Side-chain replacements in a minibinder against RsmD

The target is 16S rRNA (guanine(966)-N(2))-methyltransferase RsmD from Deinococci.

Target sequence: MARLRILGGKARGRTLAVPDSARPSPVRLRKALFDYLRGRLPRRGRFLDLYAGSGAVGLEAASEGFEAVLVESDPGAVKTLRENAHKLGLSVRVVHESADRFLERSARTGERFDVVFLDPPYDQDLAAALARVLEAGIVGPGGFVILQHPSDLILPLGERRVYGSSALTIVEVT

Starting binder sequence: MTALEQFLRLAEWEVERRYREARRRGLSGPEIERILREVMEEYEEMLERFLEREARREEERRRR

All structures and binding outcomes here are computed predictions, and none comes from an assay.

Design 1 changes the starting binder by L to I at position 10, R to M at 53 and R to S at 57: a much worse predicted binder. Originally, L10 in the first helix rests against target A127, L130, A131, P156 and L157, while R53 in the second forms a salt bridge and a backbone hydrogen bond with target E135. Methionine can make neither, and isoleucine branches closer to the backbone than leucine. No reliable complex emerges, and the starting binder remains the running best.

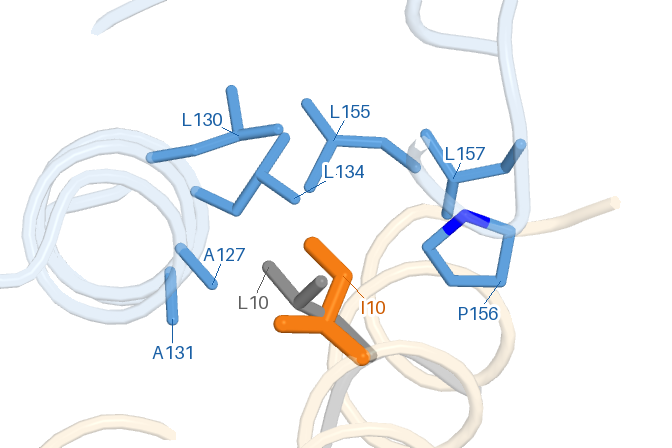
L to I at position 10 near target A127, L130, A131, P156 and L157, with the old side chain gray, the new one orange and target residues blue. Here and below, any dashes link polar atoms that lie close in one sampled model; some don't hold up in repeat predictions, and the text doesn't count them.

Design 2 has M to A at position 46 and R to Y at 57. The predicted effect on affinity is detrimental. M46 lies against target A131, R132 and E135, a span alanine is too short to cover. The binder docks differently, with A46 grazing target I154, L155 and P156. Removing the like-charge pairing of R57 with target R112 apparently does not compensate.

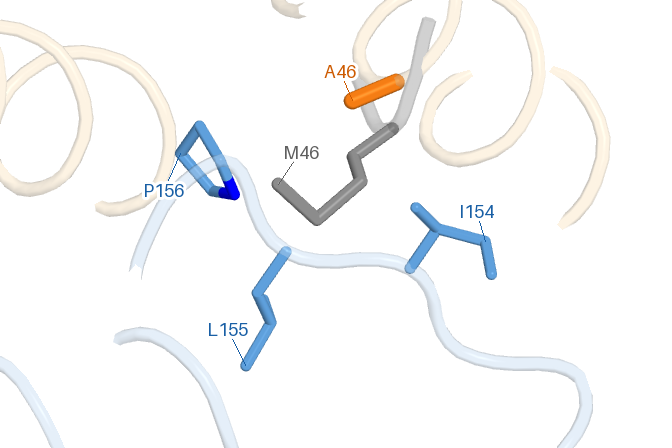
M to A at position 46 near target I154, L155 and P156, with the old binder laid onto the new pose.

Design 3 has E to D at position 14 and F to L at 50, and its predicted affinity is improved. The shorter D14 still sits near the like charge of target D125 but now touches target A127, while L50 keeps the contact with target E135. Binder R17 gains a salt bridge to target D125, binder Y43 gains packing and a backbone hydrogen bond at target A128, and binder E42 is no longer close to D125. A better charge balance may contribute. Both replacements enter the running best.

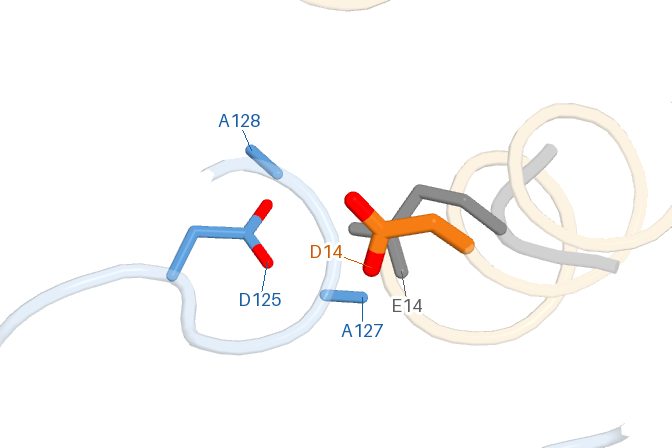
E to D at position 14 beside target D125, A127 and A128.

Design 4 swaps in L to N at position 10 and R to L at 53, and the binder is predicted to end up much weaker. Asparagine brings a polar amide to the hydrophobic patch around target L130 and L157, and leucine cannot donate R53's hydrogen bond to the backbone of target E135. The binder has no dependable placement.

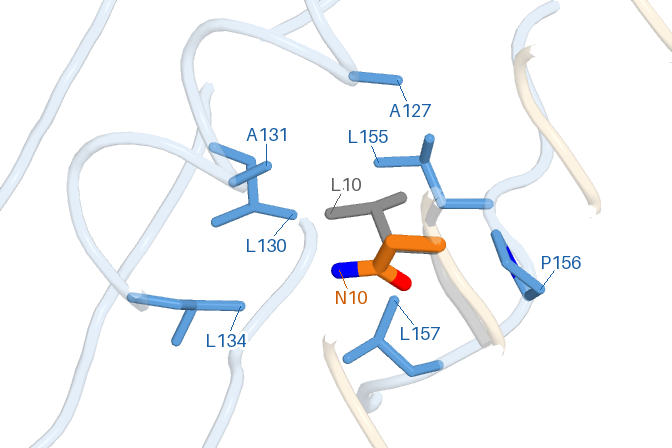
L to N at position 10 near target L130, A131 and L157, with the variant laid onto the earlier design's pose.

Design 5, with M to R at position 1, Y to M at 43 and R to N at 53, should bind far less tightly than the running best. M1 hydrogen-bonds to target T174 through its backbone, which arginine could also do. Methionine, however, lacks the hydroxyl that Y43 offers target A128, and asparagine may be too short to reach target E135. The resulting complex is too uncertain to interpret.

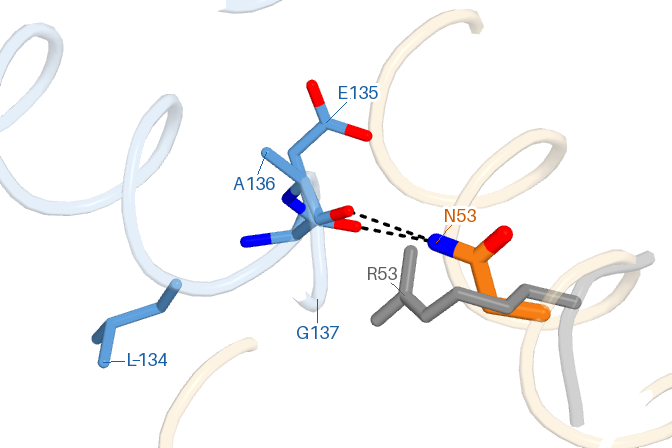
R to N at position 53 near target L134, E135, A136 and G137.

Design 6, containing L to S at position 10 and R to Y at 53, is predicted to bind much more loosely. Serine is small and polar, a poor filler for leucine's hydrophobic site. The binder adopts another orientation, with S10 against target I154 and Y53 against target L134 instead of bonding to E135.

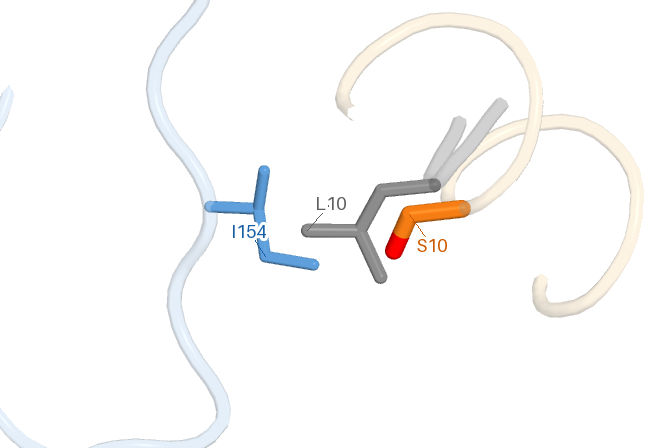
L to S at position 10 beside target I154, with the old binder laid onto the new pose.

Design 7 has Q to K at position 6 and R to D at 53: a far worse binder in the prediction. Q6 touches target L157 and hydrogen-bonds to the backbone of target E172. Lysine introduces a charge by that leucine, while aspartate would face the like charge of target E135. Either could explain why no credible complex forms.

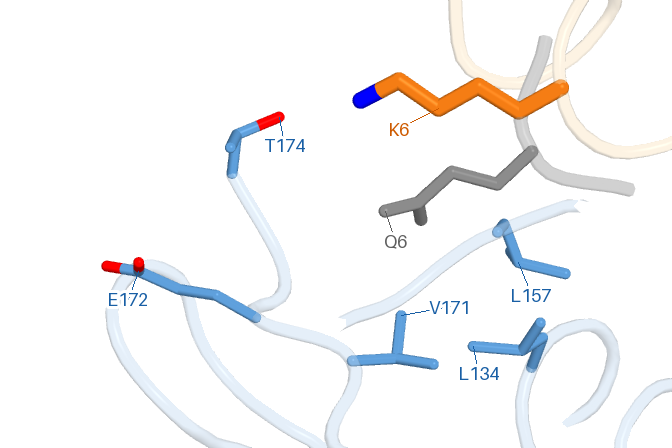
Q to K at position 6 near target L134, L157, V171 and E172, with the variant laid onto the earlier design's pose.

Design 8 has R to M at position 9 and L to Y at 10. The expected effect on affinity is strongly detrimental. Methionine could plausibly reproduce the packing of R9 on target P156, but tyrosine puts a large ring and a hydroxyl into leucine's site. Crowding is a possible cause, although the binder's placement is too uncertain to confirm it.

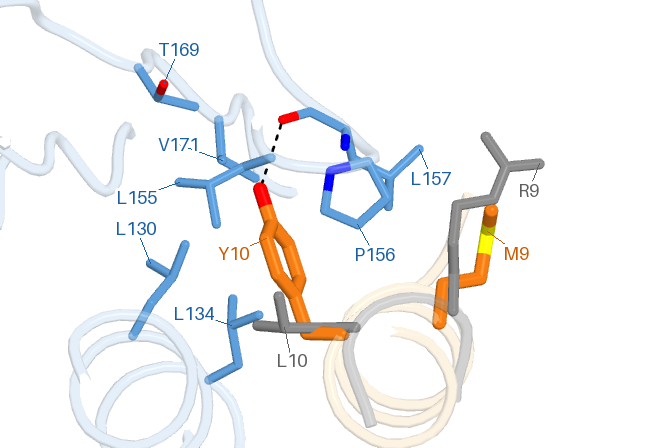
R to M at position 9 and L to Y at 10 near target L130, L134, P156 and L157.

Design 9 has W to Y at position 13, R to H at 17 and M to N at 46, and its predicted affinity is severely compromised. The broad ring of W13 covers target A127, L153, L155 and P156, and R17 pairs with target D125. With a smaller ring, a mostly neutral histidine and a polar residue at 46, the binder settles differently. Y13 meets target L134 and E135, H17 brushes target T174, and N46 bonds to the backbone of target P156.

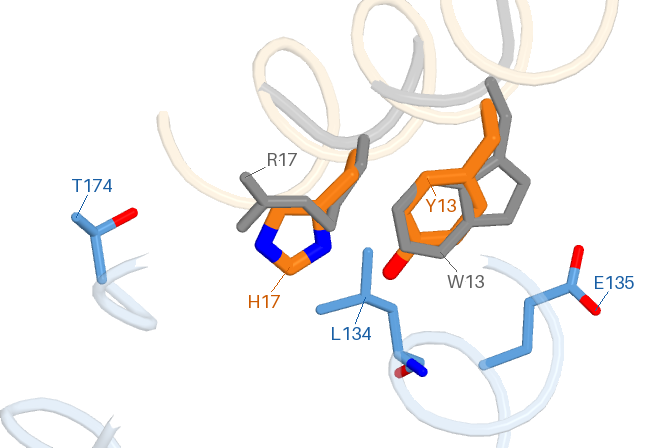
W to Y at position 13 and R to H at 17 near target L134, E135 and T174, with the old binder laid onto the new pose.

Design 10 swaps in F to Y at position 7 and E to G at 42, leaving a much weaker predicted binder. F7 rests on target A131 and E135, and E42 forms a salt bridge with target R132 in the running best. Neither new residue keeps a lasting contact. The added hydroxyl may fit poorly, and glycine may destabilize the second helix.

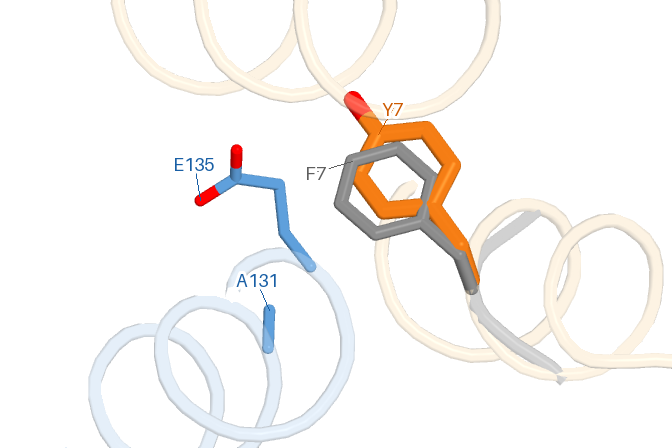
F to Y at position 7 beside target A131 and E135.

Design 11, with W to M at position 13, Y to R at 43 and R to D at 49, should bind much less tightly than the running best. It removes the aromatic rings facing target P156 and A128, and puts an acid where R49 forms a salt bridge with target E135. No trustworthy complex results, so these possible costs cannot be separated.

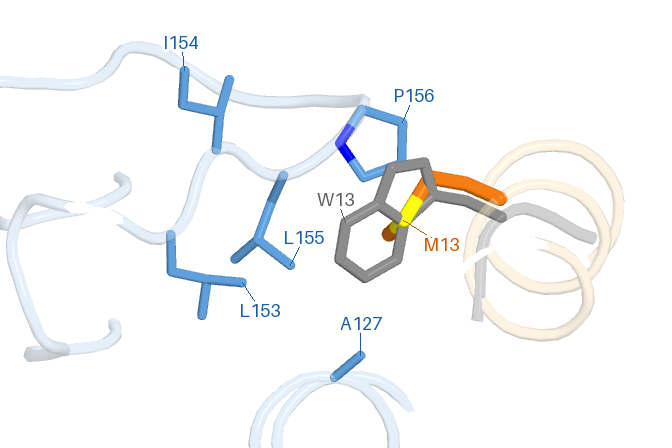
W to M at position 13 near target A127, L153, L155 and P156, with the variant laid onto the earlier design's pose.

Design 12, containing R to L at position 18, M to R at 46 and L to A at 50, is modelled as binding far more loosely. L18 loses the salt bridge to target D125. R46 gains one to target E135 but gives up methionine's packing on target A131 and R132, and A50 only skims E135. The binder shifts, also separating its W13 from target L153 and its E42 from target R132. The new ion pair seems insufficient to offset these losses.

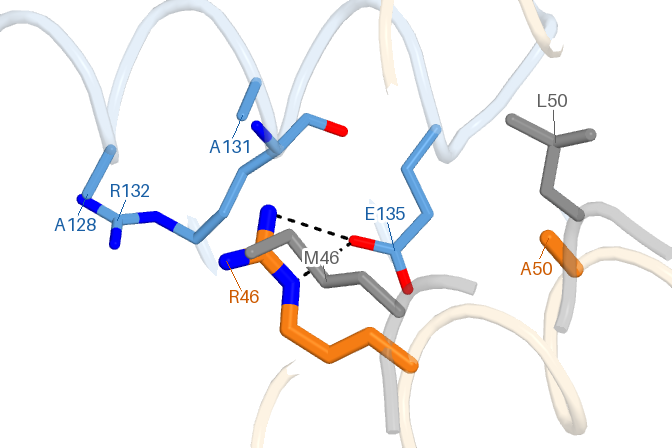
M to R at position 46 and L to A at 50 near target A128, A131, R132 and E135.

Design 13 has R to F at position 9, L to V at 10 and R to K at 18: a worse predicted binder. F9 covers target P156 and L157, and K18 preserves the salt bridge to target D125, although binder R17 loses its own. The shorter V10 retains only target L157 of leucine's partners, suggesting an underfilled site.

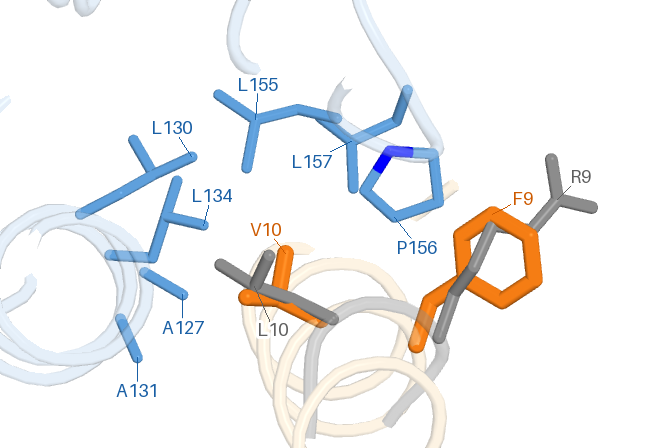
R to F at position 9 and L to V at 10 near target A127, L130, A131, P156 and L157.

Design 14 has F to L at position 7 and L to F at 10. The computed effect on affinity is strongly detrimental. Both side chains stay hydrophobic, but the ring moves from the contact with target A131 and E135 to the site by target L130. The binder finds no convincing placement, which suggests that shape matters as well as hydrophobicity.

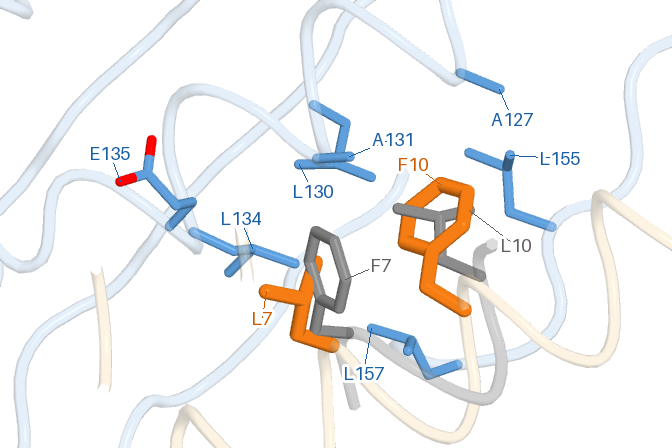
F to L at position 7 and L to F at 10 near target L130, A131, E135 and L157.

Design 15 has Q to L at position 6, R to K at 9 and E to D at 42, and its predicted affinity is improved. L6 gives up glutamine's hydrogen bond to target E172 but nestles among target L134, L157, V171 and V173. K9 still lies on target P156, and binder M1 gains a backbone-to-backbone hydrogen bond with target T174. D42 loses the salt bridge to target R132, and binder Y43 leaves target A128. The added hydrophobic burial plausibly outweighs these losses. All three replacements join the running best.

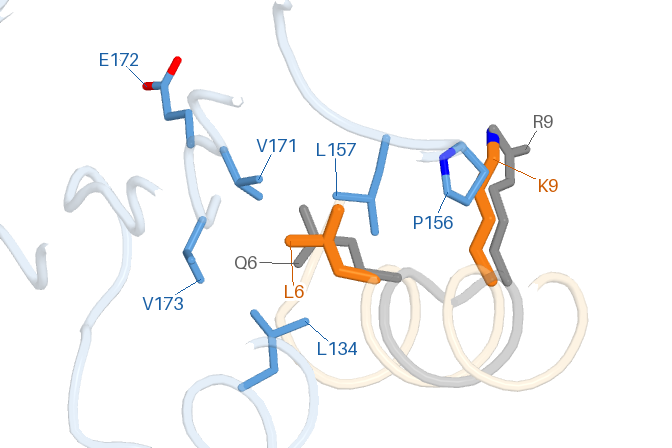
Q to L at position 6 and R to K at 9 near target L134, P156, L157, V171 and V173.

Design 16 swaps in V to L at position 39 and R to E at 61, and is predicted to bind much like the running best. Neither position has a persistent target contact before or after, although binder L10 loses its contact with target A127. The replacements are not kept.

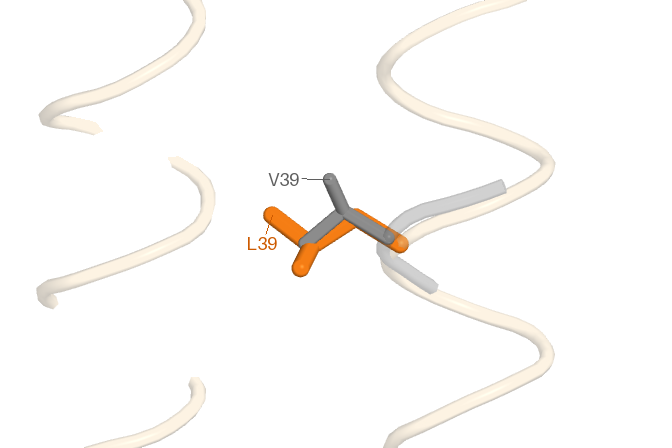
V to L at position 39, with no target residue close enough to draw.

Design 17, with L to Q at position 6, I to T at 32 and V to L at 39, should bind far less tightly than the running best. Q6 makes only glancing contact with target L134, L157, V171 and E172, and the backbone-to-backbone bond from binder M1 to target T174 disappears. L39, tolerated in design 16, just reaches target D125. Lost packing at position 6 is a likely cause, though T32, away from the target, could disturb the binder's fold.

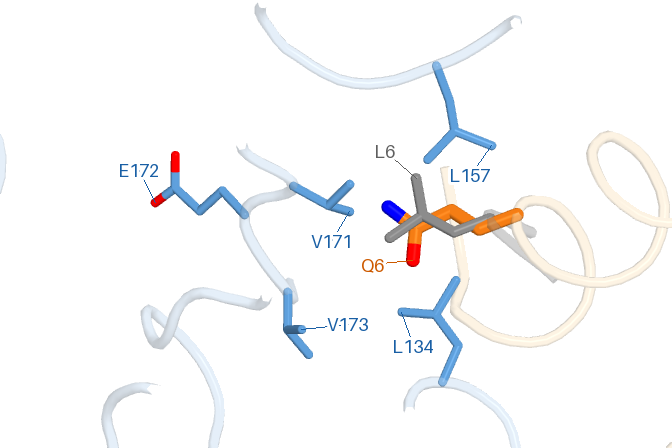
L to Q at position 6 near target L134, L157, V171, E172 and V173.

Design 18, containing L to Q at position 6 and K to A at 9, is predicted to bind much more loosely. Q6 recovers its hydrogen bond to target E172 but, of leucine's partners, keeps only target L157. A9 scarcely reaches target P156, and binder M1 again loses its backbone-to-backbone bond. Together with designs 15 and 17, this points to leucine over glutamine, although position 6 never changes alone.

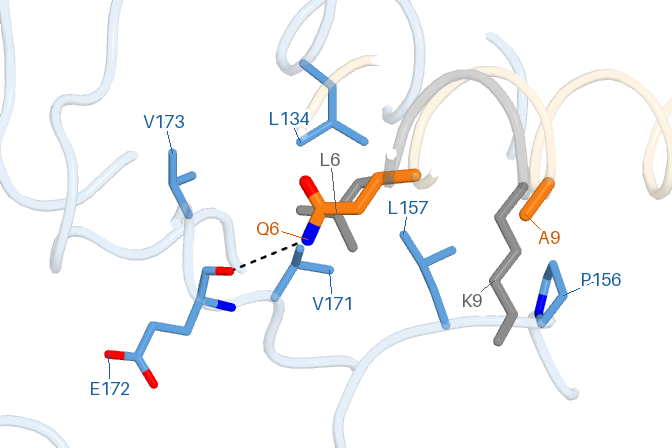
L to Q at position 6 and K to A at 9 near target L134, P156, L157 and E172.

Design 19 has E to R at position 33 and E to L at 54: essentially no change in predicted binding. Neither second-helix position engages the target consistently in either form, which probably explains why the altered charges matter so little. The running best stands.

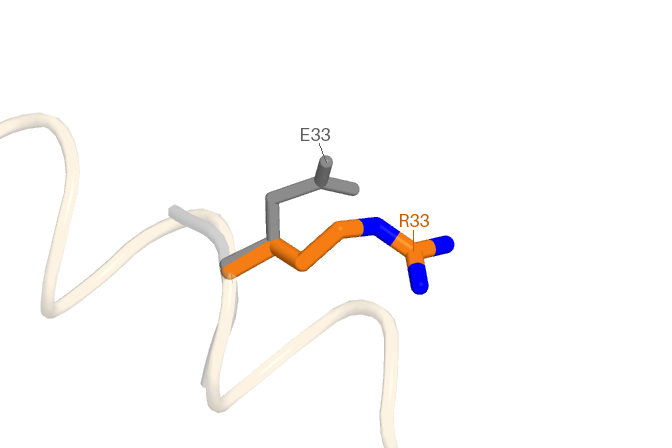
E to R at position 33, with no target residue close enough to draw.

The overall best is design 15, which carries L6, K9, D14, D42 and L50 and is predicted to bind far better than the starting binder, with a confidently modelled interface.

Final binder sequence: MTALELFLKLAEWDVERRYREARRRGLSGPEIERILREVMEDYEEMLERLLEREARREEERRRR

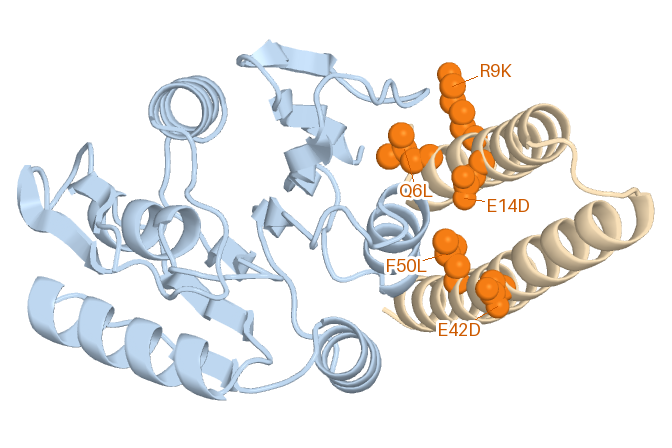
The final complex, with the target pale blue, the binder pale orange and side chains that differ from the start as orange spheres.

Because the replacements come in groups, the preferences at individual positions are inferences. On the binder's first helix, the predictions favor a well-fitted hydrophobic face: leucine at 6 against target L134, L157, V171 and V173, phenylalanine at 7 against target A131 and E135, leucine at 10 by target L130, A131, P156 and L157, and tryptophan at 13 over target L153, L155 and P156. Position 9 appears to suit a long side chain such as lysine lying on target P156. Near target D125, the favored arrangement is a short aspartate at 14 with arginines at 17 and 18.

On the second helix, the predictions favor tyrosine at 43 by target A131, methionine at 46 across target A131, R132 and E135, leucine at 50 against E135, and arginines at 49 and 53 to pair with that glutamate and, for R53, its backbone. They disfavor polar residues at 6, acids facing target E135 and trimming the packing side chains to alanine. Every design that replaces binder L10 or R53 is predicted to bind worse, even when position 10 stays hydrophobic, whereas the changes at 33, 39, 54 and 61, off the interface, appear to offer little.